Side-chain edits in a minibinder against lumazine synthase

The target is bacterial 6,7-dimethyl-8-ribityllumazine synthase, an enzyme of riboflavin biosynthesis. Its site consists mainly of two helices, with neighbouring loops and strands.

Target sequence: MSINYIEGNTKPLSAKVGIVVSRWNSSITERMLNGAIKALNGNGISDEDIVVARCPGSFELPLAVKSLLESRDLDGVIALGVVIRGGTPHFEYVCDAVTTGITNLNLNTGKPIAFGVLTTDDTKQALERVGDKGNKGAEAALAVLEMISLQQELNK

Starting design, a 68-residue minibinder: MTLPEQYAEKFKAMVRKSGSRDAYVQLDLENEAIDMAEAAGLSEEQIIDLQVLEIDYLKKQFPENYPN

Predicted complex (target, then binder):
């Protein structure tokens, strides 16, 4: 007898994917969005199976994700945002709110929601995560696809 | 003036000419300047330097698009 190993991949049999992207710091978040879309398309998700919603800032991501899931028949969602440290504890409060909100939505809905939120000390650090050598939006897209695929395998 | 600074100046001129305060118009102009820089052979590090200069300019000129 052997251990039964179950693992997802980045090519679920079919998937409808939502993306919520914050508008604030759009120079960075739109580059994450482009990376996510390219990764989805490169893994068999066509444009008609992708829906994108924009929200103001990262603090709004949990409610925007919840609203998207409630209004569409989606297999998973990618949450994209940027929080850049300022001179006050506002940074930590926003990061905590988004992390807690997305975690709760994952568990309460049973749908994978990938956490594509950059939390950095400055703009250059964020830009380094949205380029050709590594794109946080693309990474989040691959993670959501793997979780969708894992759920498909587990629900067989 | 460094190559990133030269392309940042082109970007700033494009933003002024556009007259737009819309972040997505500005993003299109960012990408246009980046495309010109890439076509001219700027390295990946130089493109990041250009992007920092573009965002610094936009934060100063259009603070309504870059709240904390």
């Amino acid at each position: 007898m052997s251990i039964n190993y179950i693992e997802g991949n980045t090519k679920p049999l079919s998937a409808k994917v939502g993306i919520v992207v914050s508008r604030w710091n759009s120079s960075i978040t739109e580059r994450m969005l482009n990376g996510a879309i390219k990764a989805l398309n490169g893994n068999g998700i066509s444009d008609e199976d992708i829906v994108v919603a924009r929200c103001p800032g990262s603090f709004e991501l949990p409610l925007a994700v919840k609203s998207l899931l409630e209004s569409r028949d989606l297999d998973g969602v990618i949450a994209l945002g940027v929080v850049i440290r300022g001179g006050t504890p506002h940074f930590e409060y926003v990061c905590d709110a988004v992390t807690t909100g997305i975690t709760n939505l994952n568990l309460n809905t049973g749908k994978p929601i990938a956490f594509g939120v950059l939390t950095t000390d400055d703009t250059k650090q964020a830009l380094e995560r949205v380029g050709d050598k590594g794109n946080k939006g693309a990474e989040a897209a691959l993670a959501v696809l793997e979780m969708i695929s894992l759920q498909q395998e587990l629900n067989k | 003036m460094t190559l990133p600074e030269q392309y940042a100046e082109k970007f700033k001129a494009m933003v002024r000419k556009s007259g737009s305060r819309d972040a997505y118009v500005q993003l299109d102009l960012e990408n246009e300047a980046i495309d010109m820089a890439e076509a001219a052979g700027l390295s990946e590090e130089q493109i990041i330097d250009l992007q920092v200069l573009e965002i610094d300019y936009l934060k100063k000129q259009f603070p309504e698009n870059y709240p904390n």

All structures and outcomes described here are computed from models of the interface, and none is measured.

In the starting design, the binder's second helix faces target Ser27, Glu30 and Arg31. Its third helix lies against target Thr123, Lys124 and Leu127, and its C-terminal loop reaches target Trp24 and Asn25. Each mutant is built on and compared with the working design, the best design so far.

1. K59Q leaves predicted binding unchanged. Binder Lys59, in the third helix, hydrogen-bonds to target Thr123, whereas glutamine only brushes target Asn25. That hydrogen bond therefore seems to contribute little, and the edit is not kept.

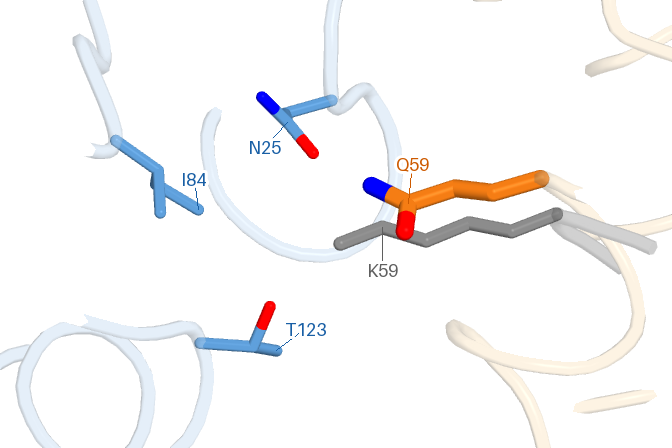
K59Q near target Asn25, Ile84 and Thr123, with the old side chain gray, the new one orange and target residues blue. Each close-up shows one of several predicted models, with close polar atoms joined by dashes; a bond that most other predictions lack is treated as absent in the text.

2. I34V+P67R performs about as well in silico as the working design. At binder position 34, in the second helix, either residue only grazes target Arg31. In the binder's loop, Pro67 rests against target Trp24, while arginine makes only marginal contact. Neither edit is carried forward.

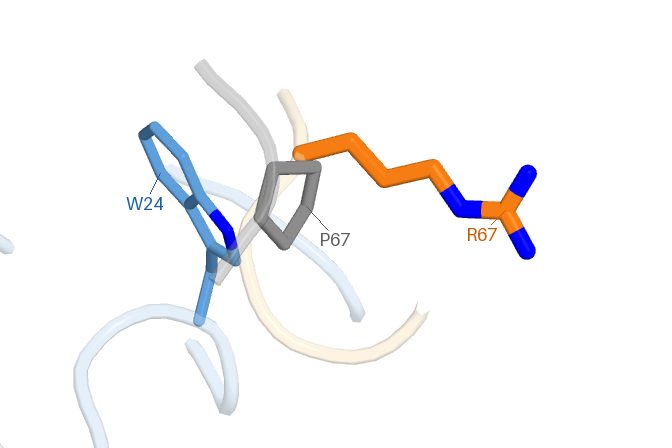
P67R beside target Trp24.

3. With Q51M+P67Q, predicted affinity holds steady. Methionine at position 51 of the binder's third helix keeps the contact with target Leu127 and also reaches target Arg31, while binder Gln67 lies against target Trp24 as proline did. The added contact brings no evident gain, and the working design stays as it is.

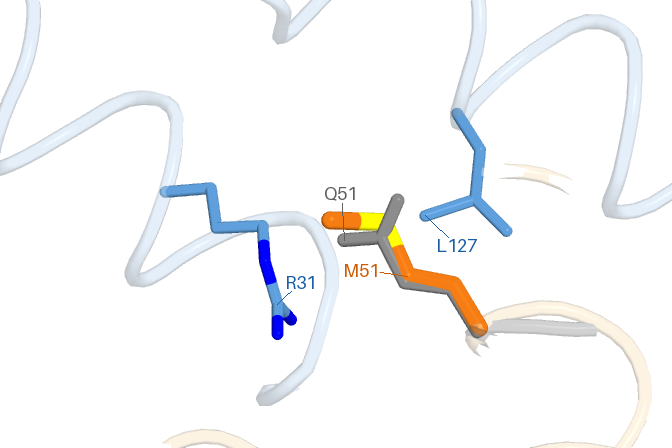
Q51M with target Arg31 and Leu127.

4. L27F improves predicted binding. In the second helix, binder Leu27 packs against target Glu30 alone, whereas phenylalanine spans target Ser27, Glu30 and Arg31. The broad ring probably covers more of this helix, including the nonpolar stems of its charged side chains, outweighing a lost contact between binder Tyr24 and target Ser26. This mutant becomes the working design.

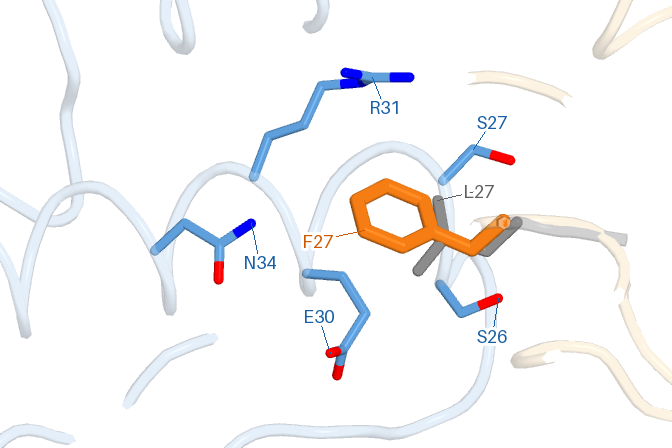
L27F with target Ser26, Ser27, Glu30, Arg31 and Asn34.

5. Predicted affinity falls sharply with E30N+I48Y. In the working design, binder Glu30 hydrogen-bonds to target Ser27 and forms a salt bridge with target Arg31, while binder Ile48 sits against target Lys124 and Glu128. The mutant cannot be placed reliably on the target, so its contacts are unknown. Asparagine may be too short or tyrosine too bulky, but the effects cannot be separated. Both edits are discarded.

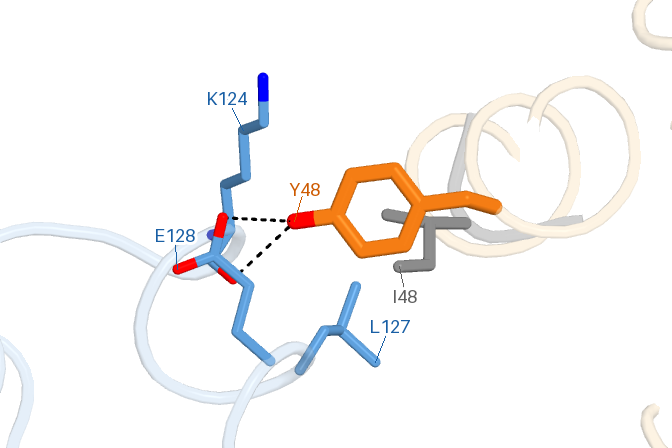
I48Y with target Lys124, Leu127 and Glu128.

6. The I55S mutant is expected to be a weaker binder. Ile55, in the binder's third helix, bridges the two target helices through Ser27, Thr123 and Leu127, while serine scarcely reaches Thr123. Binder Glu30 also loses its salt bridge to target Arg31, and binder Tyr66 its hydrogen bond to target Ser27. Hydrophobic bulk here appears to support the surrounding polar contacts, and Ile55 stays.

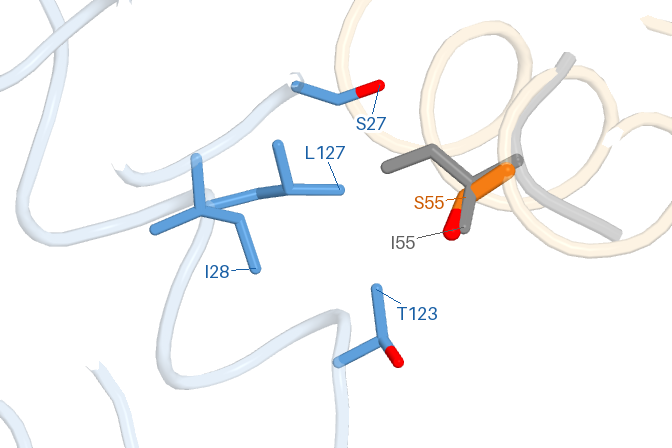
I55S with target Ser27, Ile28, Thr123 and Leu127.

7. P67K+N68Q outperforms the working design in silico. Binder Lys67 maintains the packing against target Trp24. Binder Asn68 had no stable contact, but Gln68 lies against target Val83 and Ile84, hydrogen-bonds to the Ile84 backbone, and bonds through its own backbone to target His90. A backbone hydrogen bond also forms between binder Asn65 and target Asn25. The longer amide plausibly anchors the tail, although the gain belongs to the pair. Both edits are carried forward.

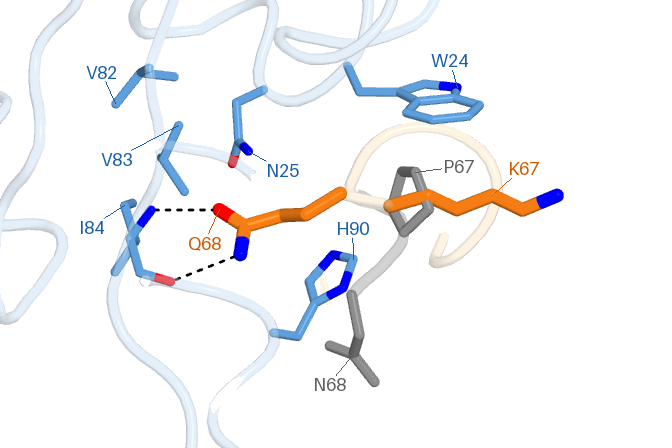
P67K+N68Q, with the old binder laid onto the new pose, near target Trp24, Asn25, Val83, Ile84 and His90.

8. Q68F reduces predicted binding. Phenylalanine at the binder's terminus packs against target His90 but gives up both hydrogen bonds and the contacts with target Val83 and Ile84. The bond from binder Asn65 to target Asn25 disappears too. This suggests that the position needs a polar group able to pair with the target backbone, and Gln68 is retained.

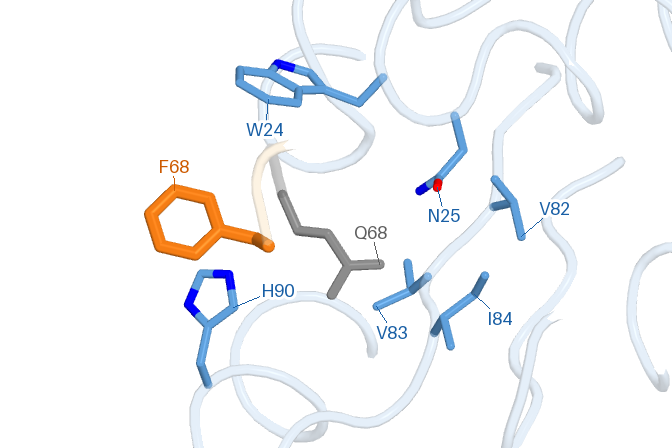
Q68F near target Trp24, Asn25, Val83, Ile84 and His90.

9. Predicted affinity decreases with Y24D. Tyr24, in the binder's second helix, lies against target Glu30 and Arg54 and hydrogen-bonds to the latter. Aspartate makes no lasting contact, probably because it lacks the ring's reach. Elsewhere, binder Asp49 gains a salt bridge to target Lys124, but binder Glu38 approaches the like-charged target Asp132, and binder Asn65 loses its backbone bond. The edit is dropped.

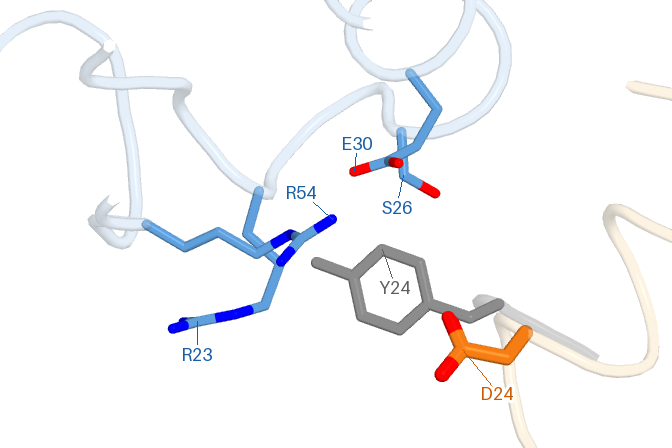
Y24D with target Arg23, Ser26, Glu30 and Arg54.

10. With K67R, predicted affinity rises. Both residues pack against target Trp24 from the binder's loop, so the contacts do not explain the gain. Arginine's flat guanidinium group may lie better on the indole ring. It brought no gain in mutant 2, but there it replaced proline, accompanied I34V and lacked binder Phe27 and Gln68. Arg67 joins the working design.

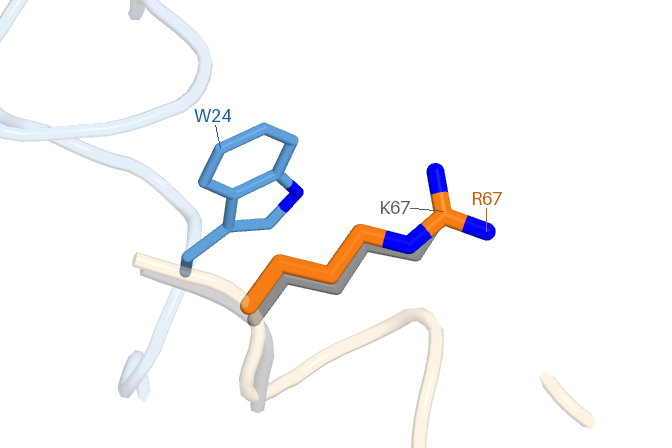
K67R beside target Trp24.

11. Q46E makes no appreciable difference to predicted binding. Position 46 is in the binder's third helix, but neither residue engages the target steadily, which probably explains why the added charge is tolerated. The edit is not adopted.

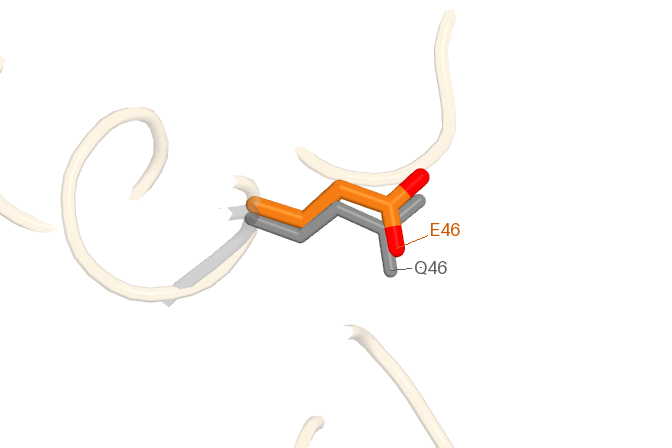
Q46E, with no target residue close enough to be drawn.

12. Predicted binding is unchanged by E30Q+E38K. In the second helix, binder Gln30 keeps the hydrogen bond to target Ser27 but loses the salt bridge to target Arg31. Binder Lys38 just reaches target Asp132, where glutamate had no stable contact, and binder Ile55 gains packing against target Ile28. The salt bridge may be dispensable, or these additions may offset its loss. Neither edit is kept.

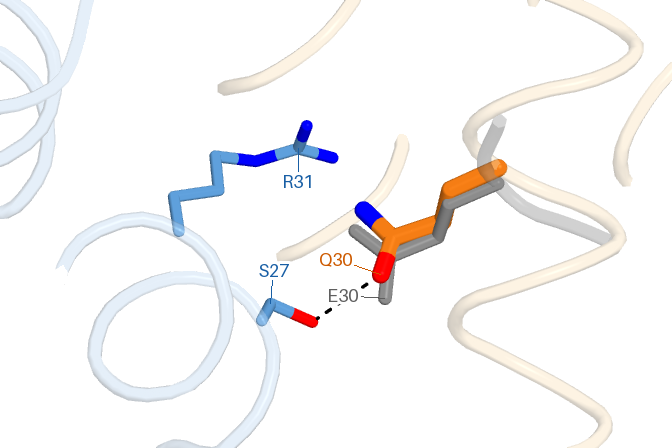
E30Q with target Ser27 and Arg31.

13. I48E+I55N underperforms in silico by a wide margin. Binder Glu48 loses isoleucine's contact with target Lys124 and forms no salt bridge, despite the complementary charge. Binder Asn55 hydrogen-bonds to target Ser27 and touches Thr123 but no longer meets Leu127. Lost hydrophobic packing along the third helix is the likely cause, consistent with I55S, though each edit's share is unknown. Both isoleucines stay.

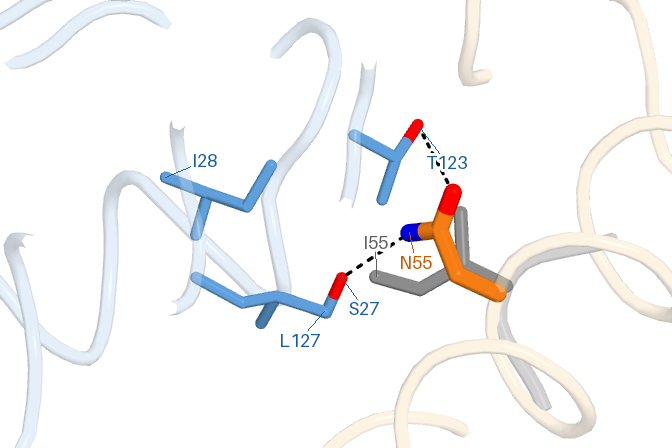
I55N with target Ser27, Ile28, Thr123 and Leu127.

14. The Y24H mutant is expected to be a much weaker binder. Binder Tyr24 contacts target Arg23, Glu30 and Arg54, whereas histidine only skims the last two and loses the hydrogen bond to Arg54. New interactions from binder Asp49 to target Lys124 and from binder Gln68 to target Asn25 do not compensate. Together with Y24D, this suggests that tyrosine's length and hydroxyl group matter, and that a smaller aromatic ring is insufficient. The edit is rejected.

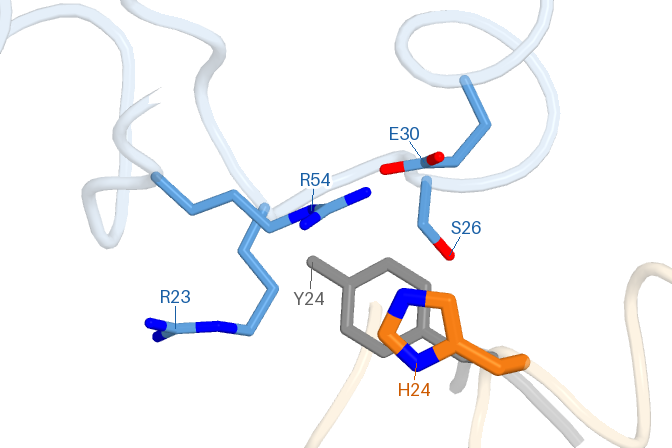
Y24H with target Arg23, Ser26, Glu30 and Arg54.

15. Predicted affinity stays level with A23P. Binder Ala23, in the second helix, lightly touches target Ser26, and proline adds an equally faint contact with target Arg23. The position seems peripheral, and alanine remains.

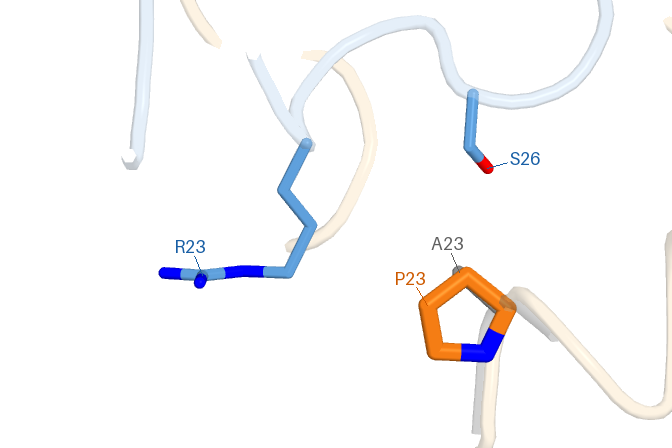
A23P with target Arg23 and Ser26.

16. N65H roughly matches the working design in silico. Either residue in the binder's loop forms a backbone-to-backbone hydrogen bond with target Asn25, which presumably makes the side chain less important. The edit is not carried forward.

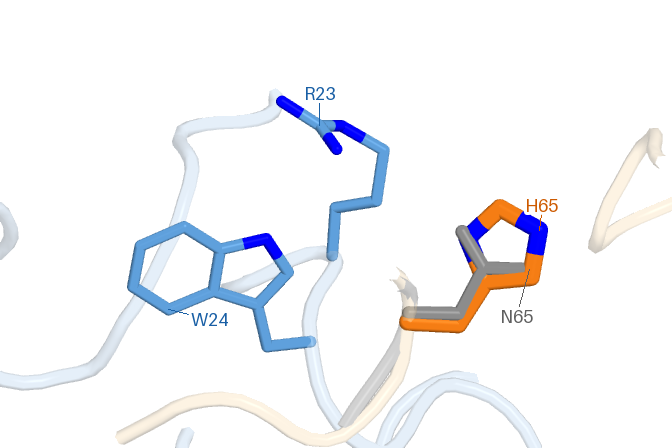
N65H near target Arg23 and Trp24.

The best design overall is mutant 10, which carries L27F+P67R+N68Q relative to the start. Its predicted binding is greatly improved over the starting design, and its interface is modelled with confidence.

Final design: MTLPEQYAEKFKAMVRKSGSRDAYVQFDLENEAIDMAEAAGLSEEQIIDLQVLEIDYLKKQFPENYRQ

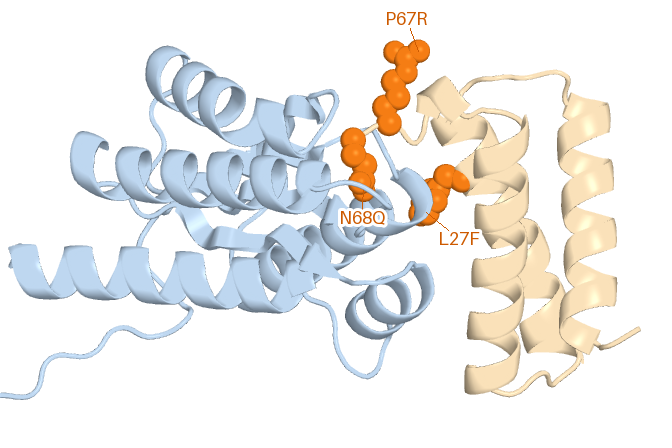
The final complex, with the target pale blue, the binder pale orange and the side chains that differ from the start as orange spheres.

The predictions favor a binder that covers this largely polar site with aromatic and hydrophobic side chains. On the binder's second helix, they favor tyrosine at position 24, reaching target Arg54, and phenylalanine at 27, across target Ser27, Glu30 and Arg31. Binder position 30 appears to accept glutamate or glutamine as a partner for target Ser27. On the third helix, they favor isoleucine at 55, between the target helices, and probably at 48, against target Lys124, although position 48 is never edited alone. In the binder's tail, they favor arginine at 67 against target Trp24 and glutamine at 68 bonding to the backbone of target Ile84.

The models argue against shorter side chains at binder position 24, small polar ones at 55 and phenylalanine at 68. The edits tried at binder positions 23, 46, 59 and 65 offer no predicted advantage.